# A minibinder against a polymer-forming cytoskeletal protein

A methionine on an exposed strand stood out at this site on the target, a polymer-forming cytoskeletal protein, because a helix, a loop and a strand of the starting minibinder all met there. All structures and outcomes below came from prediction rather than experiment, and real binding may differ.

Target sequence: MIRERQNDQGPGDAVISIIAPGMTVVGNCESDGTIRVEGSVSGSIKAGKAVVVGKKGLVSGEIFTQDAVISGRVEGSLLAASRLELKSTARIEGEVRTRRMQLEEGAVLNGTVEMGAEATKGTQPKEGASTLGRQPSSTKPSPEGTAT

Starting binder sequence: MKFRIEFPASLREIAERLRRRFPVEAAEYEEDAIYLYFDGDAAELNRILEFLLELRPRLNEDKLSFKIQFLNNQ

This is the structural model for those sequences.
Amino acid sequence: MIRERQNDQGPGDAVISIIAPGMTVVGNCESDGTIRVEGSVSGSIKAGKAVVVGKKGLVSGEIFTQDAVISGRVEGSLLAASRLELKSTARIEGEVRTRRMQLEEGAVLNGTVEMGAEATKGTQPKEGASTLGRQPSSTKPSPEGTAT
Amino acid sequence: MKFRIEFPASLREIAERLRRRFPVEAAEYEEDAIYLYFDGDAAELNRILEFLLELRPRLNEDKLSFKIQFLNNQ
């Protein structure tokens, strides 16, 4: 009986959500478990356990997770609070923030890297910190003026 | 593979320690940044990353921020 630590409901640690090849998501994907991307996501991905971007996967935007295993393309920002692995076909452009990272032969990473426990703090978007509450007023002069 | 690591000039100490530990192909010291050029494999890059992670607490750096640019897409 697992009375001690129940992650969440149901099979928690085995929960995997899949964005299949050919699928395109424009928006936000959130799960307490693992999200596997074999298609395209434009927006944000928040996974409580892990994000796996397959060889044909493409993420343009933000990834927030504990562990990330990247074999495809990520453009934008990736925060893996615990660990980041770049497989041989991985291509990342933008910002990476992680406690620790490793690359396989063939992987490519271009952009800013922040490493260490402090690098993963402060900007991790838990749920609830998404949109409406984050910009109560246009304090900074947004070029569009519609930053909401 | 060839890659470049760029540090802000404020992290000169880190860049110098990296140069002492690993074979650096070239180094450029600019007003705001230090560029170190490497020619090595992924294992070497992984060792560099671990060294940088290990070094930051000894230099009062709570986090380590740098830019990396792979110079060869082959």
């Amino acid at each position: 009986m697992i009375r001690e630590r129940q992650n969440d409901q149901g099979p928690g640690d085995a929960v995997i959500s899949i964005i299949a090849p050919g699928m395109t998501v424009v928006g936000n994907c959130e799960s307490d478990g693992t999200i596997r991307v074999e298609g395209s996501v434009s927006g944000s991905i928040k996974a409580g356990k892990a994000v796996v971007v397959g060889k044909k996967g493409l993420v343009s935007g933000e990834i927030f997770t504990q562990d990330a295993v990247i074999s495809g393309r990520v453009e934008g920002s990736l925060l893996a609070a615990s660990r980041l692995e770049l497989k041989s076909t991985a291509r990342i452009e933008g910002e990476v923030r992680t406690r620790r990272m490793q690359l396989e032969e063939g992987a490519v990473l271009n952009g800013t890297v922040e490493m260490g426990a402090e690098a993963t703090k402060g900007t991790q978007p838990k749920e609830g910190a998404s949109t409406l509450g984050r910009q109560p007023s246009s304090t900074k002069p947004s070029p569009e003026g519609t930053a909401t | 593979m060839k890659f470049r690591i760029e540090f802000p000039a404020s992290l000169r100490e880190i860049a110098e320690r990296l140069r002492r530990r690993f074979p650096v192909e070239a180094a450029e010291y600019e007003e705001d940044a230090i560029y170190l050029y490497f020619d090595g494999d992924a294992a070497e890059l992984n060792r560099i990353l671990e060294f940088l992670l290990e070094l930051r607490p000894r230099l009062n750096e709570d986090k380590l921020s740098f830019k990396i640019q792979f110079l060869n897409n082959q």

That methionine was the target's M115. The binder's fourth strand and the loop before it paired with the target's backbone from N110 to M115, while its second helix lay across target M101, Q102 and L103. The binder was 74 residues long, so every higher number below belongs to the target. Each round mutated the best binder so far, called the working design, and was compared with it.

## Round 1: S65->R

S65->R was predicted to be beneficial. On the binder's fourth strand, serine had only rested against target E114. Arginine kept that contact, added T112 and reached E95 to form a salt bridge. A long, positive side chain probably suited this acidic patch. R65 entered the working design.

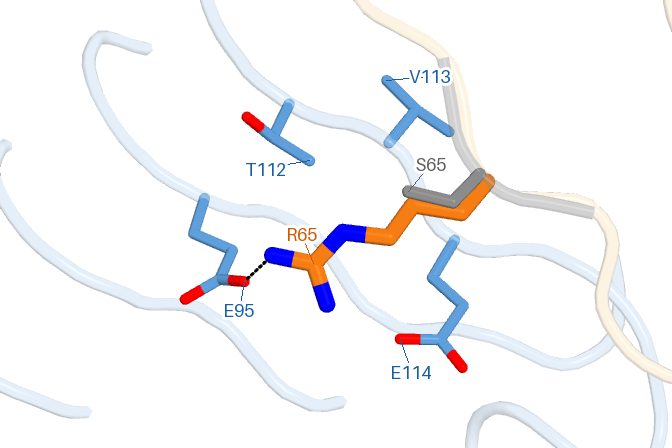
S65->R beside target E95, T112, V113 and E114, with the old side chain gray, the new one orange and target residues blue. Throughout, dashed lines are the polar contacts of just the one model drawn; a bond that most other predictions lack is treated as absent in the text.

## Round 2: F66->W + F70->I

F66->W + F70->I gave a large predicted loss, and the binder could no longer be placed reliably. Both positions lay on the pairing strand, where F66 had covered target V113 and M115, and F70 had covered V108 and L109. Tryptophan may have been too bulky, or isoleucine too short to replace a ring, but their effects could not be separated. Both phenylalanines stayed.

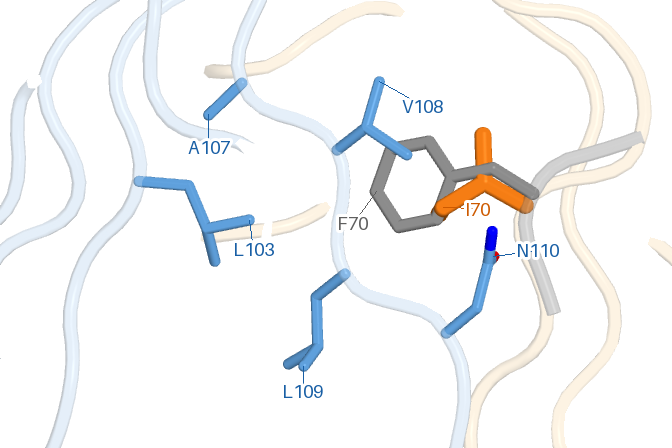
F70->I, laid onto the earlier pose, near target L103 and A107 to N110.

## Round 3: L49->M + E50->V + N73->S

L49->M + E50->V + N73->S ranked far worse and was discarded. In the binder's second helix, M49 touched target M101 and M115 just as leucine had. E50 and the loop residue N73 had only grazed M101 and N110, respectively, and their replacements made no lasting contact.

The whole binder also shifted. F66 now made a backbone hydrogen bond with target M115 and I68 made one with V113, while L64 lost its bond to M115. This suggested that the strand had slipped out of register, although no single mutation could be blamed.

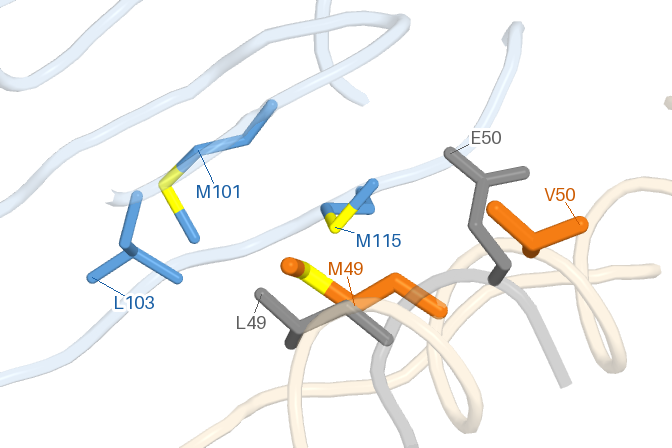
L49->M and E50->V with target M101, L103 and M115.

## Round 4: L53->D + K63->H + K67->N

L53->D + K63->H + K67->N came out behind in the prediction. On the helix, L53 had lain against target R100 and M115, whereas aspartate touched only M115. The loop's H63 gained a hydrogen bond to E114, which lysine had merely brushed, and the strand's N67 bonded to the G111 backbone but lost contact with T112. The cost of putting a charge beside the nonpolar M115 may have outweighed the new hydrogen bonds. None of the mutations was kept.

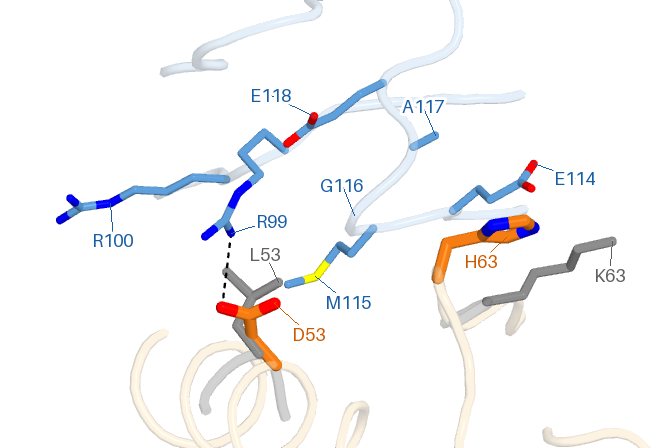
K63->H and L53->D among target R99, R100 and E114 to E118.

## Round 5: L53->D + R65->S

L53->D + R65->S underperformed in silico and was dropped. D53 again lost target R100, and the return to serine gave up the E95 salt bridge and the T112 contact, although binder D62 settled against E118. Serine had already ranked below arginine here, so this round could not establish a separate cost for aspartate.

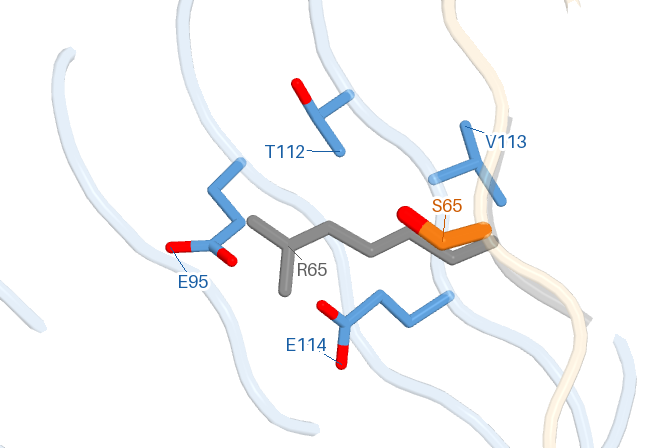
R65->S next to target E95, T112, V113 and E114.

## Round 6: L45->G + D62->E + L64->E

L45->G + D62->E + L64->E was predicted to be strongly deleterious, with no dependable binding pose. The helix residue L45 had covered target L103. In the loop, D62 had scarcely reached E118, while L64 had both leaned on M115 and bonded to its backbone. Glycine removed a nonpolar side chain and tends to loosen helices, and E64 would have brought a charge up to M115. Either could explain the result, and the set was rejected.

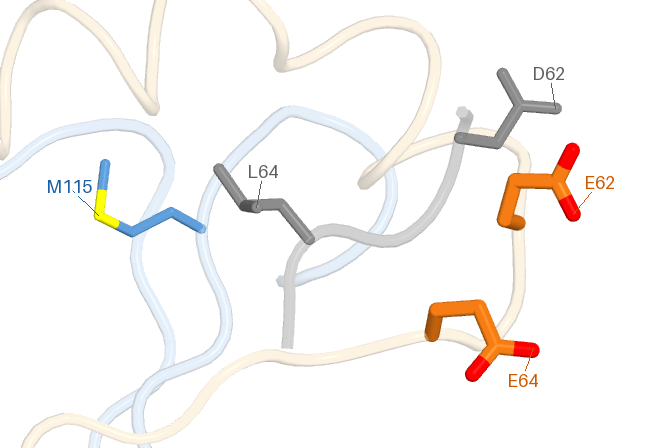
L64->E and D62->E, laid onto the earlier pose, with target M115.

## Round 7: F66->G

F66->G ranked far worse, and no trustworthy complex emerged. Glycine could in principle still make the strand's backbone hydrogen bond to target V113, but it had no side chain to cover V113 and M115. The ring probably supplied essential packing and may also have steadied the binder's strand. F66 was retained.

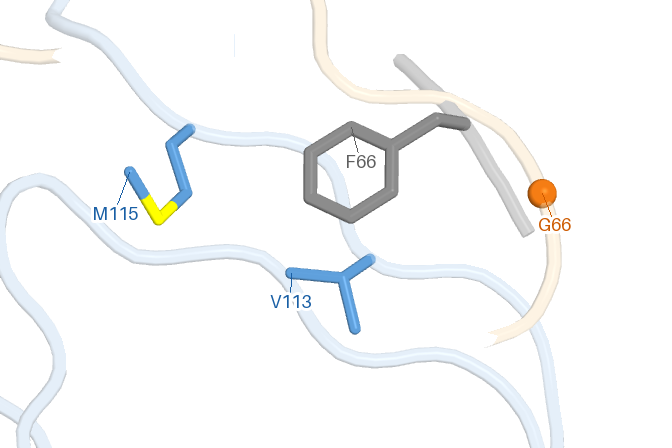
F66->G opposite target V113 and M115.

## Round 8: S10->R + L49->F + D62->G

S10->R + L49->F + D62->G produced a predicted gain. Loop position 10 stayed clear of the target before and after. F49 met the same target residues as leucine, M101 and M115, but aromatic rings pack well against methionine and this one may have filled the space better. G62 removed a negative charge that had hovered near target E118. All three mutations were carried forward, with their individual shares unknown.

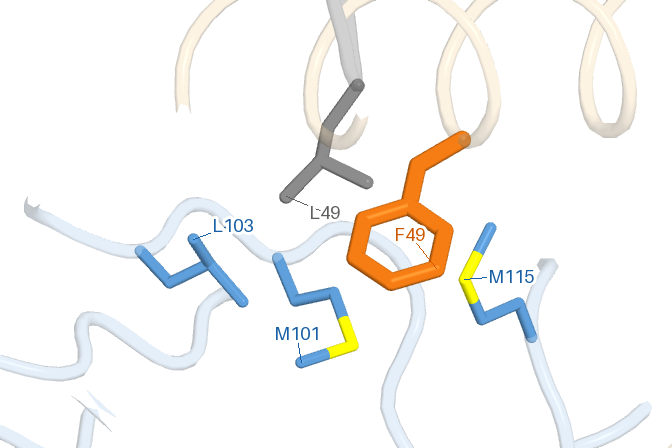
L49->F with target M101, L103 and M115.

## Round 9: K63->Y

K63->Y was predicted to be deleterious. Lysine had touched target E114 only lightly, while tyrosine spread from the loop over E114, E118 and A119. Binder F49 also gained L103 and R56 gained G116, but L64 no longer packed against M115. Losing that packing, or a positive charge near the glutamates, may have cost more than the added surface was worth. K63 stayed.

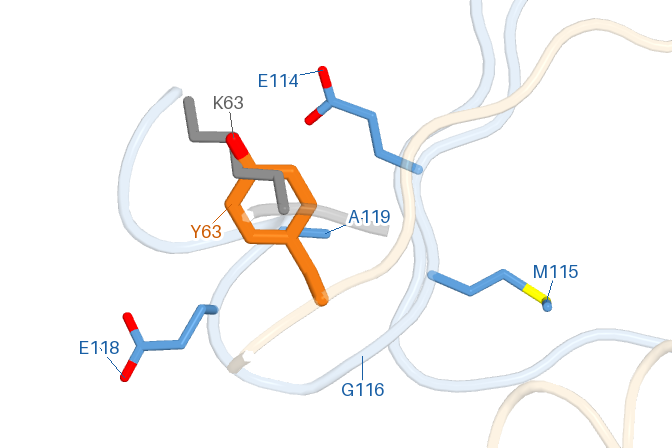
K63->Y beside target E114, M115, G116, E118 and A119.

## Round 10: N60->G + N73->H

N60->G + N73->H outperformed the working design in silico. Neither loop asparagine had held a stable contact with the target, and G60 made none either. H73 laid its ring against target V108, extending the interface past F70. That was the visible change, but glycine might also have eased the loop's conformation. Both joined the working design.

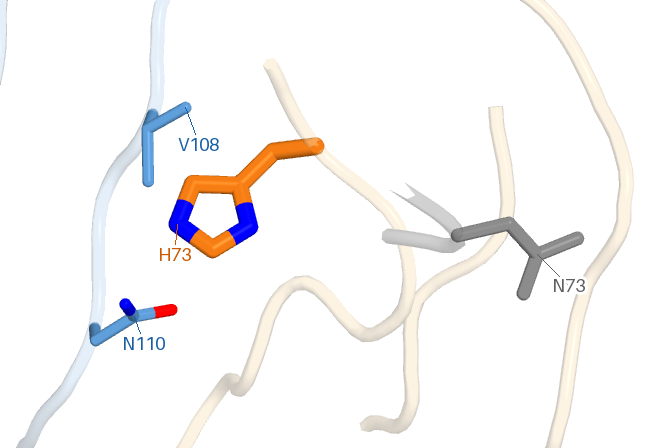
N73->H, with the old binder laid onto the new pose, near target V108 and N110.

## Round 11: N46->V

N46->V brought a large predicted loss and was not adopted. From the helix, asparagine had rested on target Q102 and hydrogen-bonded to the L103 backbone. Valine, with no polar side-chain group, only skimmed L103, and binder L64 lost its packing on M115 as well. The hydrogen bond probably helped anchor the helix against the target's strand.

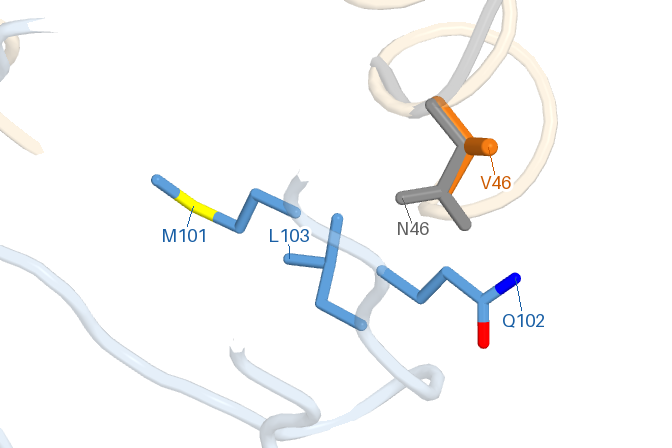
N46->V facing target M101, Q102 and L103.

## Round 12: F49->Y + R65->Y

F49->Y + R65->Y fell far behind in the prediction, leaving the binder's placement uncertain. F49 had sat against target M101 and M115, where tyrosine would add a hydroxyl to a nonpolar contact. R65 by now formed salt bridges with both E95 and E114, which an uncharged ring could not replace. Either mutation might have been responsible, and neither was kept.

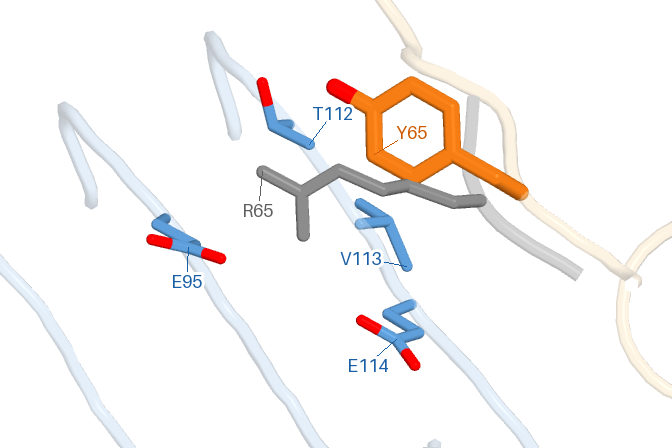
R65->Y, laid onto the earlier pose, with target E95, T112, V113 and E114.

## Round 13: L45->M

L45->M ranked far worse. Methionine met target L103 from the helix as leucine had, and the only contact lost was between binder Q69 and target N110. The contacts did not explain so large a drop, though leucine's branched shape may have fitted better. L45 remained.

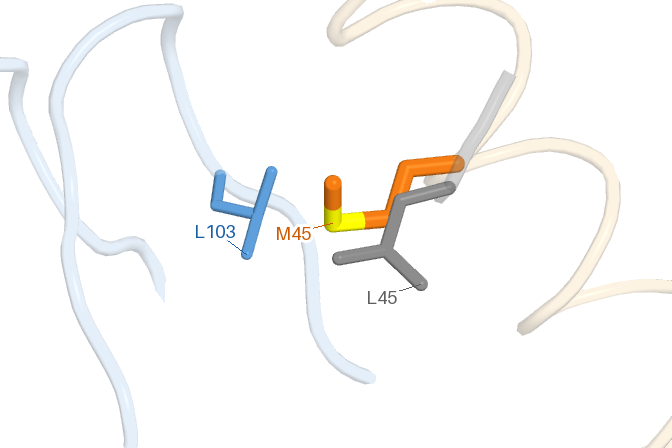
L45->M against target L103.

## Round 14: L53->V + F70->Y + H73->V

L53->V + F70->Y + H73->V underperformed by a wide margin in silico. The shorter V53 kept target M115 but lost R100, and binder L64 came away from M115. Y70 preserved the phenylalanine's contacts and added packing and a hydrogen bond at target A107, while V73 still touched V108. Valine's short reach and poor fit in helices made position 53 a plausible but unproven cause. The working design was unchanged.

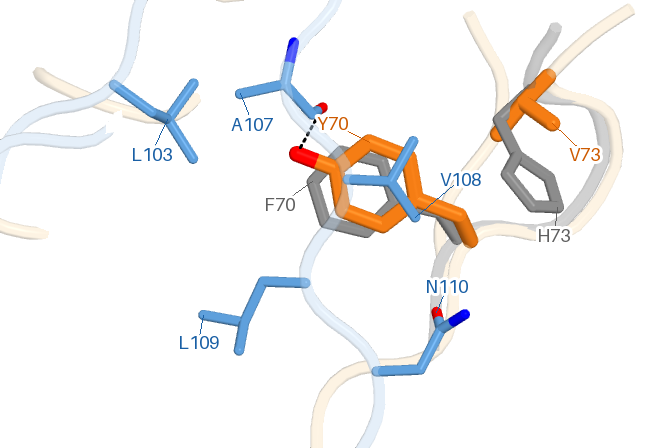
F70->Y and H73->V near target L103 and A107 to N110.

## Round 15: F70->Y

F70->Y alone was predicted to be neutral. The ring still covered target V108 and L109, the binder's backbone still bonded to N110, and the hydroxyl reached the A107 backbone. That extra hydrogen bond may only have repaid the cost of drawing the hydroxyl out of water. The previous round's loss therefore probably involved one or both valines. F70 was left in place.

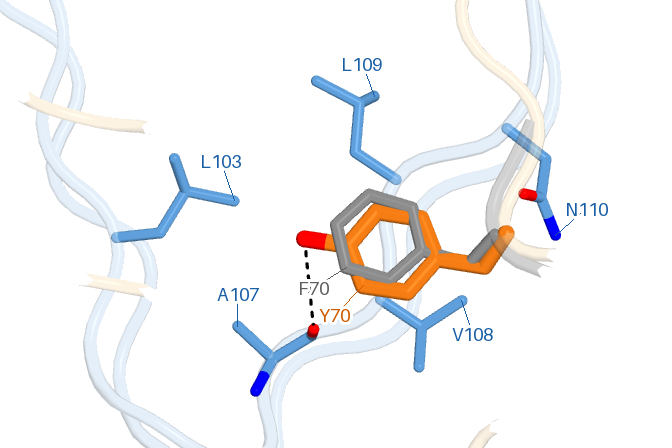
F70->Y with target L103 and A107 to N110.

## Round 16: N46->H + L52->R

N46->H + L52->R was predicted to be highly deleterious and yielded no convincing pose. Both residues sat on the second helix, with N46 bonded to the target's L103 backbone and L52 against M115. Histidine may not have matched the geometry of asparagine's bond, and arginine would have put a charge into nonpolar packing. Their effects were not separable, and both were discarded.

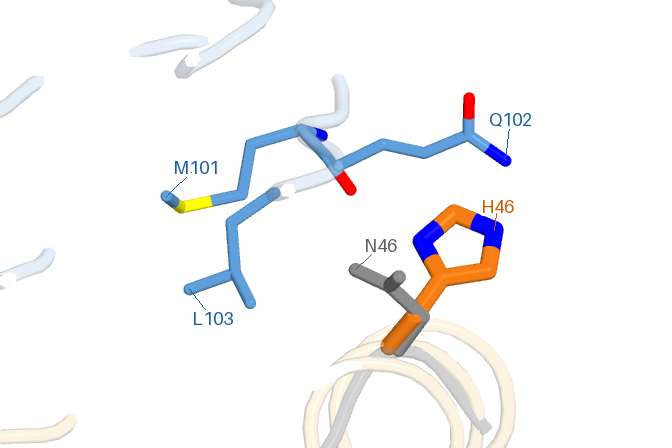
N46->H, laid onto the earlier pose, beside target M101, Q102 and L103.

## The final design

The best binder was the working design from round 10, carrying S10->R + L49->F + N60->G + D62->G + S65->R + N73->H. It ranked far better than the start, and its interface was predicted with confidence.

Final binder sequence: MKFRIEFPARLREIAERLRRRFPVEAAEYEEDAIYLYFDGDAAELNRIFEFLLELRPRLGEGKLRFKIQFLNHQ

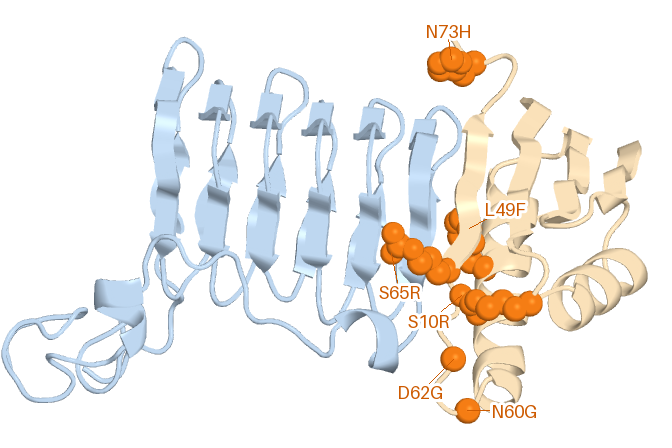
The final complex, with the target pale blue, the binder pale orange and side chains that differ from the start as orange spheres.

## What this target wants from a binder

The predictions favored a strand paired in register with target G111, V113 and M115, backed by nonpolar side chains. Binder F49, L52, L53, L64 and F66 surrounded M115, while L45 covered L103 and I68 covered L109. The clearest preferences, each from a single mutation, were for phenylalanine over glycine at 66, leucine over methionine at 45, and a hydrogen-bonding asparagine over valine at 46.

Along the target's acidic patch, the predictions favored arginine at binder position 65 to reach E95 and E114, and lysine over tyrosine at 63. Near target V108, either phenylalanine or tyrosine served at 70. H73 and F49 appeared helpful, though each arrived with other mutations.

The predictions argued against stripping side chains from the nonpolar core and, less directly, against placing charges beside M115. Extra contacts or hydrogen bonds at the rim were not enough on their own to improve a design's rank.